# Tuning an antibody against the dynein subunit Tctex-type 1

The target is dynein light chain Tctex-type 1 from Ochrophyta, a small subunit of the dynein motor. The site spans two helices and nearby loops, with an acidic patch beside a stretch of mostly small side chains.

Target sequence: MDFVETGEEFLLEDVDTTIKSAIGSVLNDAVFNASKVNDWSNNIISSGLKGLQSLNRPFKYVLTVIIMQKNGAGLTTAVSTFWDATKDGLCKVTWENASMHCIVTVYGVSLNLDSPSETD

Starting antibody Fv: VH: QVQLVQSGAELKKPGSSVKVSCKASGYTFTKYDMNWVKQAPGQGLEWIGRILTLSGRAHYNQDFKDKATLTVDKSTNTAYMELSSLRSEDTAVYYCARRAHLAFVDWGQGTLVTVSS VL: DIQMTQSPSTLSASVGDRVTITCKASENITFLLSWYQQKPGKAPKLLIYGANILQTGVPSRFSGSGSGTDFTLTISSLQPDDFATYYCGQSFRDTFTFGQGTKVEVK

Here is the predicted structure of the unmutated complex.
Amino acid sequence: MDFVETGEEFLLEDVDTTIKSAIGSVLNDAVFNASKVNDWSNNIISSGLKGLQSLNRPFKYVLTVIIMQKNGAGLTTAVSTFWDATKDGLCKVTWENASMHCIVTVYGVSLNLDSPSETD
Amino acid sequence: QVQLVQSGAELKKPGSSVKVSCKASGYTFTKYDMNWVKQAPGQGLEWIGRILTLSGRAHYNQDFKDKATLTVDKSTNTAYMELSSLRSEDTAVYYCARRAHLAFVDWGQGTLVTVSS
Amino acid sequence: DIQMTQSPSTLSASVGDRVTITCKASENITFLLSWYQQKPGKAPKLLIYGANILQTGVPSRFSGSGSGTDFTLTISSLQPDDFATYYCGQSFRDTFTFGQGTKVEVK
């Protein structure tokens, strides 16, 4: 997966930072609370999408959010895609505080699907 | 350990040009853009521009697009900034900075450029 | 261009004080804000990125908050090493603009 450096591509570090900032602004030091997790999830998604749009990259974004209480249970997630790996991107962002895990997966589908990827 | 080492201080006459170097080590040079920042004596920070180190494409603050030219040499992991048609208001410390996490994570030590007649 | 306005321009404080510096953007920049510390004759040093994420190696007495247009840097208990000038910077749409700086000096 070689990367094009134009600043118009899916940049994992920028996406990771944007999403971690969104999670932190919503969860911070909050303690897991079943009555609040839906509002937290919606706020993380809304804030994350606004942050991703601010990067001004030519992508459609899909986000999924998992908030899990730390109680000793195990969790495994997996993602597979069939797309153009030279243009489209995926970033799995993990975050935690004292009482919970948060996992946000970002999918970026390039808006430039009509043009072939240029090399050389 | 990331290091950005800049070339030494320059004393220049008005109308001349100067080329400042920034040699990078401790990371993969082509994975991060390089940025340049001006700080005039007693003043704040002003972003000059950035260069995509793999392609060599540069993006400039509009105020500097006729003043600064950014280049890179990938074989030596070195970024360059050239300032043309120097004037007294170009007297400043110039920093290179590596962008990561949408911020300037690592900074060079600065290069003082003094323009006087 | 996005203008960044810091308040105050100068702040006198004593060791142990809680220090608060604000930064206001002329338009919504989401979380694309960072905070830097600079001592005389030295390069700036990153403290906070993404508005609220502490850079590795920065003491936990530093914290950042805010989103959109209003941002705050807080030093919970000022130490002698913290007398410096502080800058906010924005990275919205791949441009960079810094605030004018806030000098924190001995009271």
């Amino acid at each position: 997966m070689d990367f094009v450096e134009t600043g118009e591509e899916f940049l994992l570090e920028d996406v990771d930072t944007t999403i971690k900032s969104a999670i932190g602004s919503v969860l911070n030091d909050a303690v897991f609370n079943a009555s609040k997790v839906n509002d937290w999830s919606n706020n993380i998604i809304s804030s994350g999408l606004k942050g991703l749009q601010s990067l001004n990259r030519p992508f459609k974004y899909v986000l999924t959010v998992i908030i899990m209480q730390k109680n000793g249970a195990g969790l495994t997630t997996a993602v597979s895609t069939f797309w153009d790996a030279t243009k489209d991107g995926l970033c799995k962002v993990t975050w935690e505080n004292a009482s919970m895990h948060c996992i946000v997966t970002v999918y970026g589908v390039s808006l430039n699907l009509d043009s072939p990827s240029e090399t050389d | 350990q990331v290091q950005l080492v800049q070339s030494g201080a320059e004393l220049k006459k008005p109308g001349s040009s100067v080329k400042v170097s920034c040699k990078a080590s401790g990371y993969t040079f082509t994975k991060y853009d390089m940025n340049w920042v001006k700080q005039a004596p007693g003043q704040g920070l002003e972003w000059i521009g950035r260069i995509l180190t793999l392609s060599g494409r540069a993006h400039y603050n509009q105020d500097f697009k006729d003043k600064a030219t950014l280049t890179v040499d990938k074989s030596t992991n070195t970024a360059y900034m050239e300032l043309s048609s120097l004037r007294s208001e170009d007297t400043a410390v110039y920093y290179c900075a590596r962008r990561a996490h949408l911020a300037f994570v690592d900074w060079g030590q600065g290069t003082l450029v003094t323009v006087s007649s | 261009d996005i203008q960044m306005t810091q308040s105050p321009s100068t702040l006198s404080a004593s060791v142990g004080d809680r220090v608060t510096i604000t930064c206001k953007a002329s338009e919504n920049i989401t979380f694309l804000l960072s905070w830097y510390q600079q001592k005389p004759g030295k390069a700036p040093k990153l403290l906070i990125y993404g508005a609220n994420i502490l850079q590795t190696g920065v003491p936990s007495r530093f914290s950042g908050s805010g989103s959109g247009t209003d941002f705050t840097l807080t030093i919970s208990s000022l130490q002698p090493d913290d007398f410096a000038t502080y800058y906010c910077g924005q990275s919205f749409r791949d441009t960079f603009t810094f605030g004018q700086g806030t000098k924190v000096e001995v009271k």

Every structure and binding effect here is computed by a structure prediction model rather than measured. Residues are numbered sequentially along each chain, and "heavy-chain" and "light-chain" always refer to the antibody. Each mutant is built on and compared with the current lead, initially the starting design.

## 1. What do heavy-chain Y32S and S55T do with light-chain F31H?

Result: The mutant is predicted to bind worse.

Heavy-chain Y32 hydrogen-bonds to and rests against target E13, contacts that the short serine loses. Light-chain F31 covers target S21, A22, S25 and S47, while the more polar histidine keeps only S21 and S25. Either loss could matter, whereas heavy-chain S55 has little contact to give up.

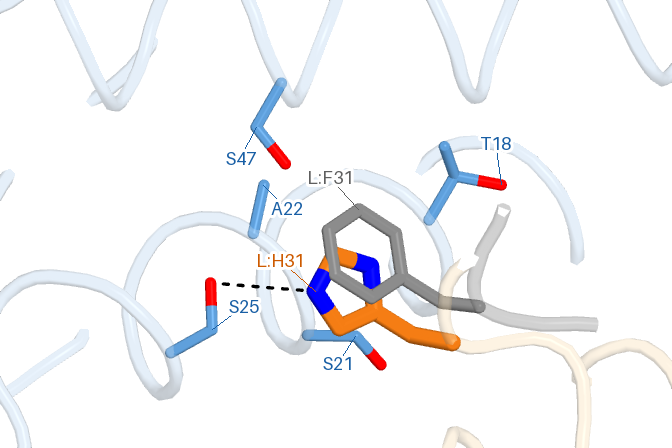
Light-chain F31H, with the old side chain gray, the new one orange, and target residues including S21, A22, S25 and S47 blue. Dashes in these pictures mark polar contacts in a single prediction; the description keeps to bonds found in a majority of the models.

## 2. How do heavy-chain H101T and L102H fare with light-chain G50Y?

Result: They are expected to hurt badly.

The antibody can no longer be placed reliably. In the lead, heavy-chain H101 and L102 together cover target E13, D14, T17 and L55, and the backbone of light-chain G50 hydrogen-bonds to target S21. Disturbing any of these could be responsible.

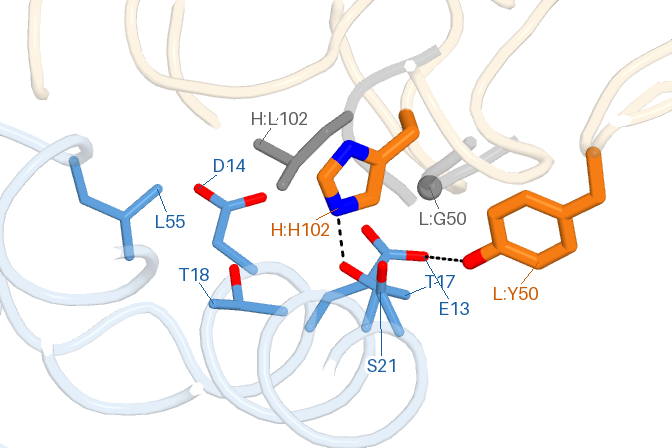
Heavy-chain L102H and light-chain G50Y near target D14, T17, S21 and L55.

## 3. What about light-chain G50F and N52E?

Result: Predicted binding is far worse.

Both original residues hydrogen-bond to target S21, and the mutant has no dependable pose. Glycine may allow a close approach to the helix that a phenyl ring would block, though the new negative charge could also contribute.

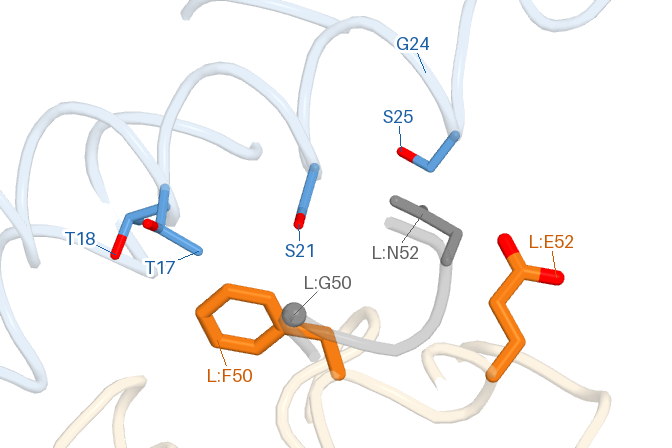
Light-chain G50F and N52E beside target T17, S21 and S25.

## 4. What happens with light-chain G50S and D94Q?

Result: This pair is predicted to bind much worse.

Again, the placement is uncertain. Neutral glutamine cannot keep the salt bridge from light-chain D94 to target R57, and even serine may be too large beside target S21. The two effects cannot be separated.

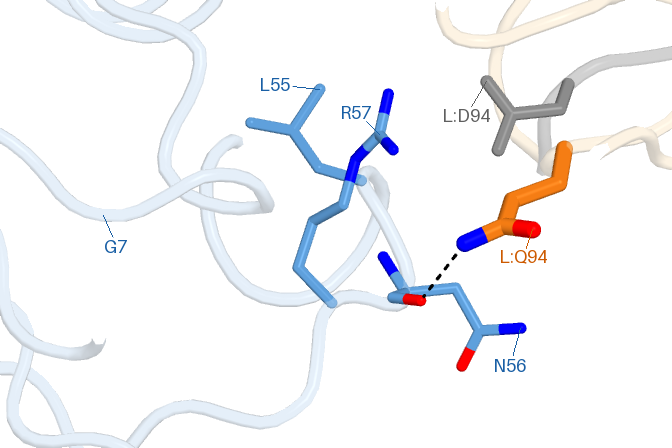
Light-chain D94Q near target N56 and R57.

## 5. How do light-chain F31W and F92Y compare?

Result: These aromatic swaps are expected to hurt.

Tryptophan covers the same four target residues as phenylalanine, and tyrosine still rests against target S54. Light-chain T30 loses target G51, while heavy-chain L54 and S55 gain hydrogen bonds to target E8. The contacts do not clearly explain the decline.

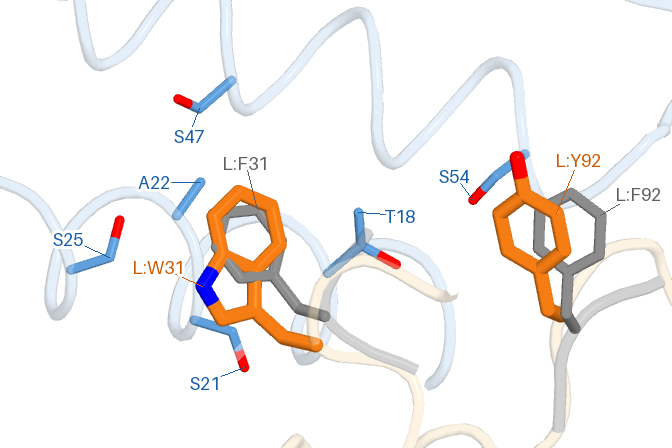
Light-chain F31W and F92Y with target S21, A22, S25, S47 and S54.

## 6. What comes of heavy-chain L54F and A100R with light-chain T30V?

Result: The mutant is predicted to bind far better and becomes the current lead.

Heavy-chain A100 only grazes target E13, but the long, positive arginine forms a salt bridge with it. Heavy-chain F54 lies against target E8 and E9, where leucine touched E5. Light-chain V30 gives up threonine's hydrogen bond to target S54 and makes only faint contacts.

The antibody also shifts. Heavy-chain R50 gains a hydrogen bond to target N56. Heavy-chain R99 trades its salt bridge with target D14 for a hydrogen bond to the S54 backbone, escaping the like charge of R57. Better charge matching plausibly helps, but no single mutation can take the credit. All three carry forward.

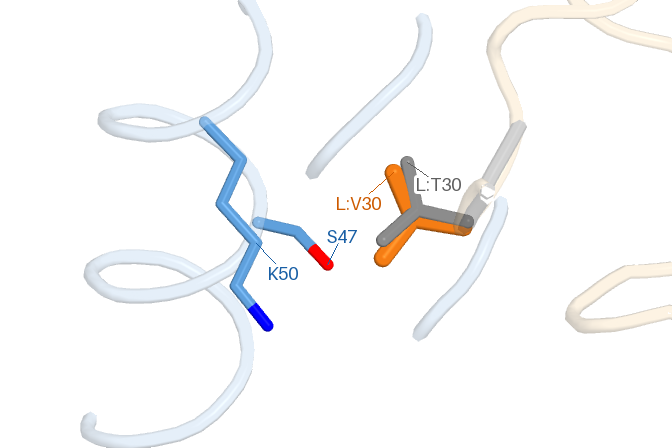
Light-chain T30V near target S47 and K50, with the old binder overlaid on the new pose.

## 7. What do heavy-chain Y32A and H101Y change?

Result: They are expected to help, and both join the current lead.

Alanine gives up a hydrogen bond to target E13, but the new tyrosine supplies one. It loses histidine's hydrogen bond to target T17 while spreading across E13, D14 and T17. Neighboring heavy-chain R100 adds a salt bridge to target D14. This fuller coverage of the acidic patch may outweigh the losses.

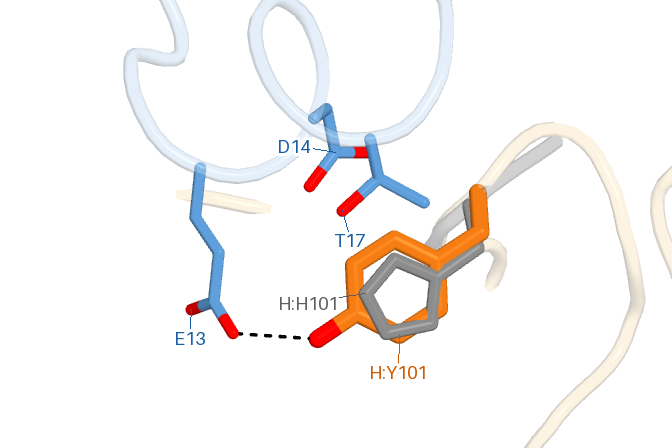
Heavy-chain H101Y with target E13, D14 and T17.

## 8. How does heavy-chain S55V fare with light-chain F31T and G50H?

Result: Predicted binding falls sharply.

No reliable pose emerges. Threonine removes the ring covering target S21, A22, S25 and S47. Heavy-chain S55 and light-chain G50 only brush the target in the lead, yet all four mutants replacing that glycine lack a clear pose. This suggests there is little room there, although it never changes alone.

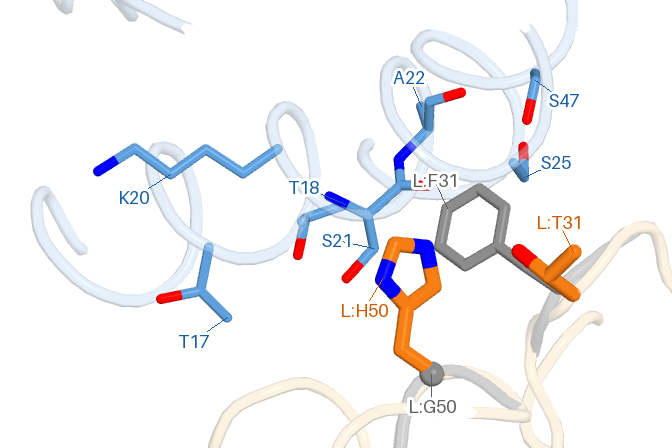
Light-chain F31T and G50H, overlaid on the earlier pose, near target T17, S21, S25 and S47.

## 9. What about light-chain V30A, L32F and F92S?

Result: The trio is predicted to bind worse.

Shrinking light-chain V30 and F92 removes their packing against target K50. The new F32 touches target S54 and L55, where leucine met G51. As the antibody shifts, heavy-chain R50 loses target N56 and heavy-chain F54 loses target E8, so the cost may spread across both chains.

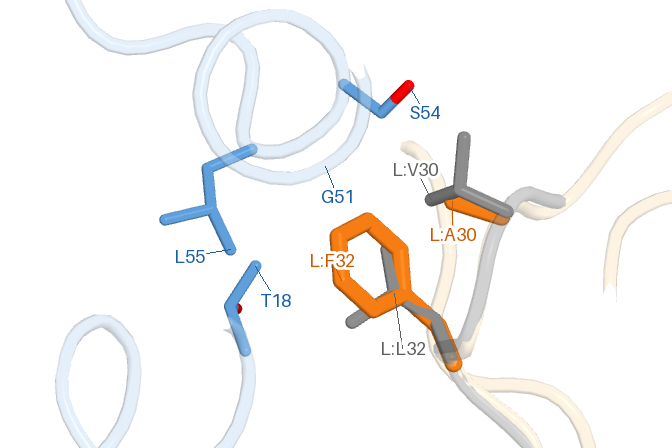
Light-chain L32F and V30A near target G51, S54 and L55, with the old binder overlaid on the new pose.

## 10. What follows from heavy-chain T30Y and light-chain L32M?

Result: The pair is expected to hurt greatly.

Tyrosine merely swaps faint contacts with target E8 and R57 for others with M1 and F3. Methionine keeps target G51 and reaches T18, but the pose moves. Heavy-chain R50 again loses target N56, and heavy-chain R99 returns near target R57, where repulsion is likely.

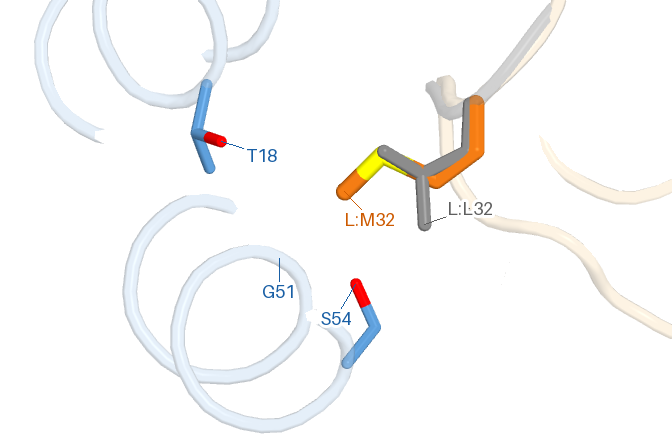
Light-chain L32M near target T18, G51 and S54, with the old binder superimposed on the new pose.

## 11. How do light-chain F31Y and L32F perform?

Result: This mutant is predicted to bind far worse.

Tyrosine hydrogen-bonds to the backbone of target T18 and S47 but no longer packs against S25 or S47. Phenylalanine adds target S54 and L55 to the G51 contact. These local gains come with another shift that separates heavy-chain R50 from target N56, suggesting that extra bulk here unsettles the wider fit.

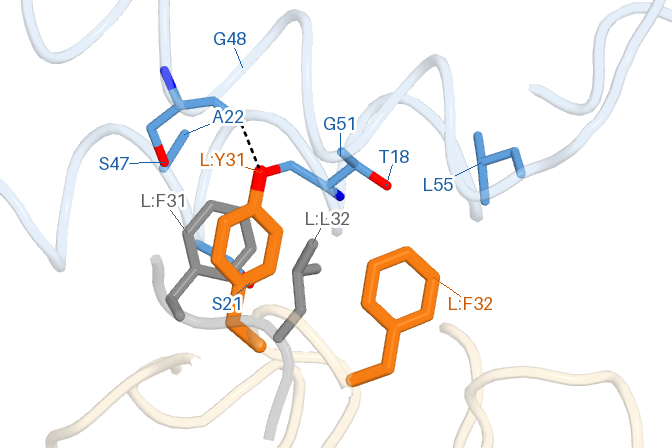
Light-chain F31Y and L32F with target T18, S21, S47, G51 and L55.

## 12. What do heavy-chain L52D and Y101N do with light-chain R93S?

Result: A large loss of binding is predicted.

Asparagine holds target T17 but loses tyrosine's contacts with E13 and D14. Serine lacks the backbone hydrogen bonds that light-chain R93 makes to target S54 and N56. Aspartate turns a glancing contact with target R57 into a salt bridge, but sits near negative E9, which may offset the gain.

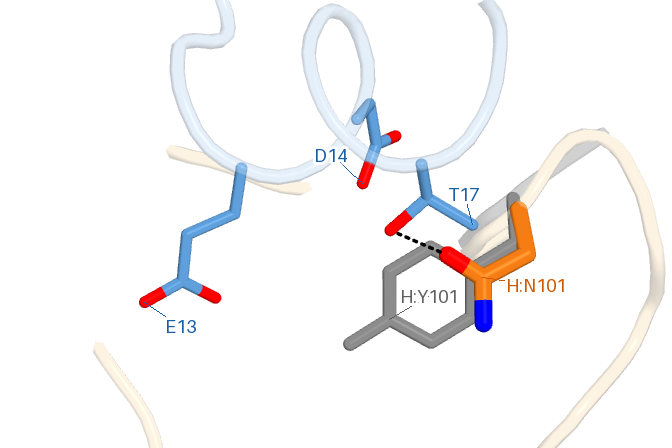
Heavy-chain Y101N beside target E13, D14 and T17.

## 13. What happens with heavy-chain R99L and light-chain F31L and Y49Q?

Result: Together they are expected to hurt severely.

Leucine cannot reproduce heavy-chain R99's hydrogen bonds to target S54, L55 and N56. Light-chain L31 reaches only target S21 and G24, and glutamine scarcely meets target T17, where tyrosine packed. The shifted pose gains salt bridges elsewhere, apparently too little to compensate.

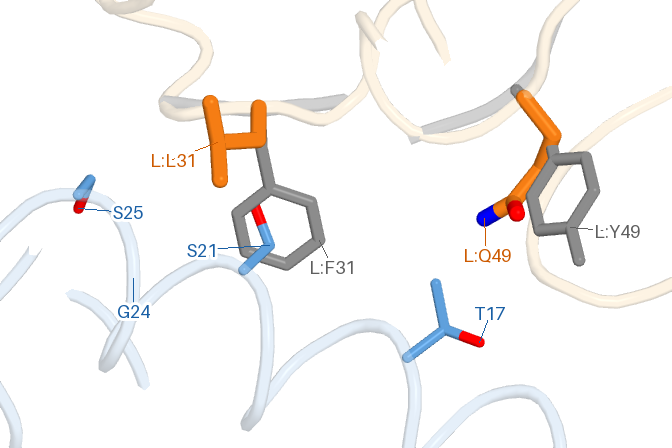
Light-chain F31L and Y49Q near target T17, S21 and G24, with the old binder overlaid on the new pose.

## 14. What about heavy-chain L102F with light-chain S91T?

Result: Predicted binding is much worse.

Heavy-chain L102 nestles against target G51, S54 and L55, whereas phenylalanine touches only T18. Threonine loses light-chain S91's backbone hydrogen bond to target S54. Both swaps look conservative, but this surface seems sensitive to side-chain shape.

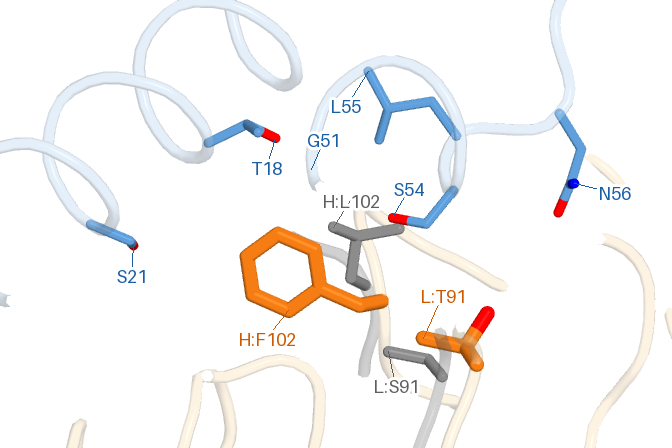
Heavy-chain L102F and light-chain S91T with target T18, G51, S54 and L55.

## 15. How do heavy-chain Y101L and L102W fare with light-chain F92T?

Result: The mutant is predicted to bind worse.

Tryptophan reaches more of the target than the leucine it replaces and hydrogen-bonds to the G51 backbone. However, heavy-chain L101 loses the hydrogen bonds to target E13 and D14, and threonine drops the packing against target K50. These losses may outweigh the added contact.

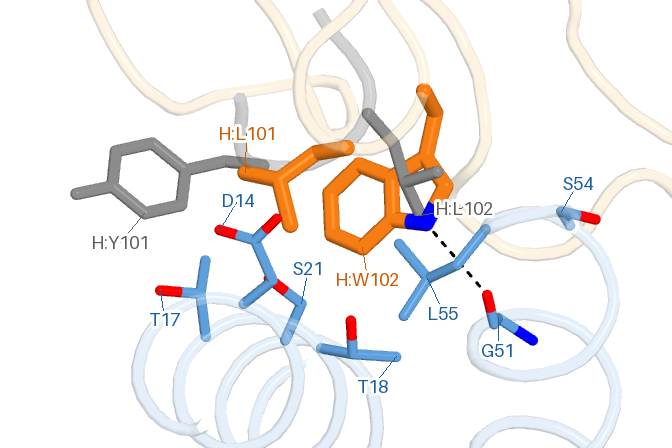
Heavy-chain L102W and Y101L near target D14, T17, G51 and L55.

## What this target wants from a binder

The best design is mutant 7, predicted to bind far better than the start. It carries heavy-chain Y32A, L54F, A100R and H101Y, plus light-chain T30V.

Final sequence: VH: QVQLVQSGAELKKPGSSVKVSCKASGYTFTKADMNWVKQAPGQGLEWIGRILTFSGRAHYNQDFKDKATLTVDKSTNTAYMELSSLRSEDTAVYYCARRRYLAFVDWGQGTLVTVSS VL: DIQMTQSPSTLSASVGDRVTITCKASENIVFLLSWYQQKPGKAPKLLIYGANILQTGVPSRFSGSGSGTDFTLTISSLQPDDFATYYCGQSFRDTFTFGQGTKVEVK

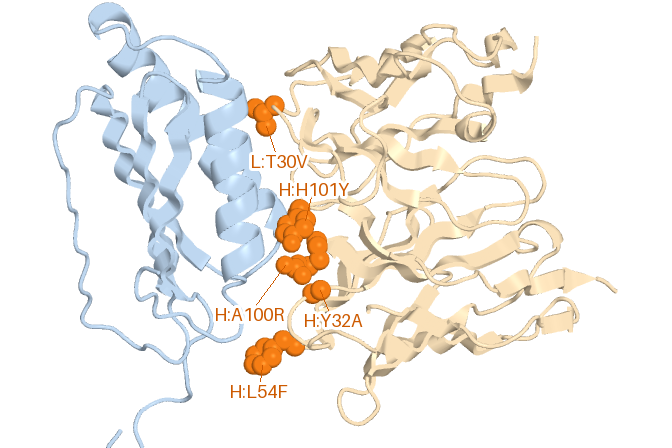
The final complex, with the target pale blue, the antibody pale orange and the mutated side chains as orange spheres.

At the target's acidic patch, the predictions favor positive charge and aromatic rings: heavy-chain R100 and Y101 against target E13 and D14, and heavy-chain F54 against target E8 and E9. Around target S54 to N56, they favor hydrogen bonds from heavy-chain R50 and R99 and from the backbone of light-chain S91 and R93.

Along the helices, the preferred packing uses leucines at heavy-chain 102 and light-chain 32 beside target G51, and phenylalanine at light-chain 31 over target S21, A22, S25 and S47. Light-chain Y49 covers target T17, while light-chain V30 and F92 offer nonpolar surfaces to target K50.

The predictions argue against replacing light-chain G50 or F31, enlarging either leucine, or gaining local contacts at the expense of target N56. Because every mutant combines mutations, these preferences for single positions remain inferences.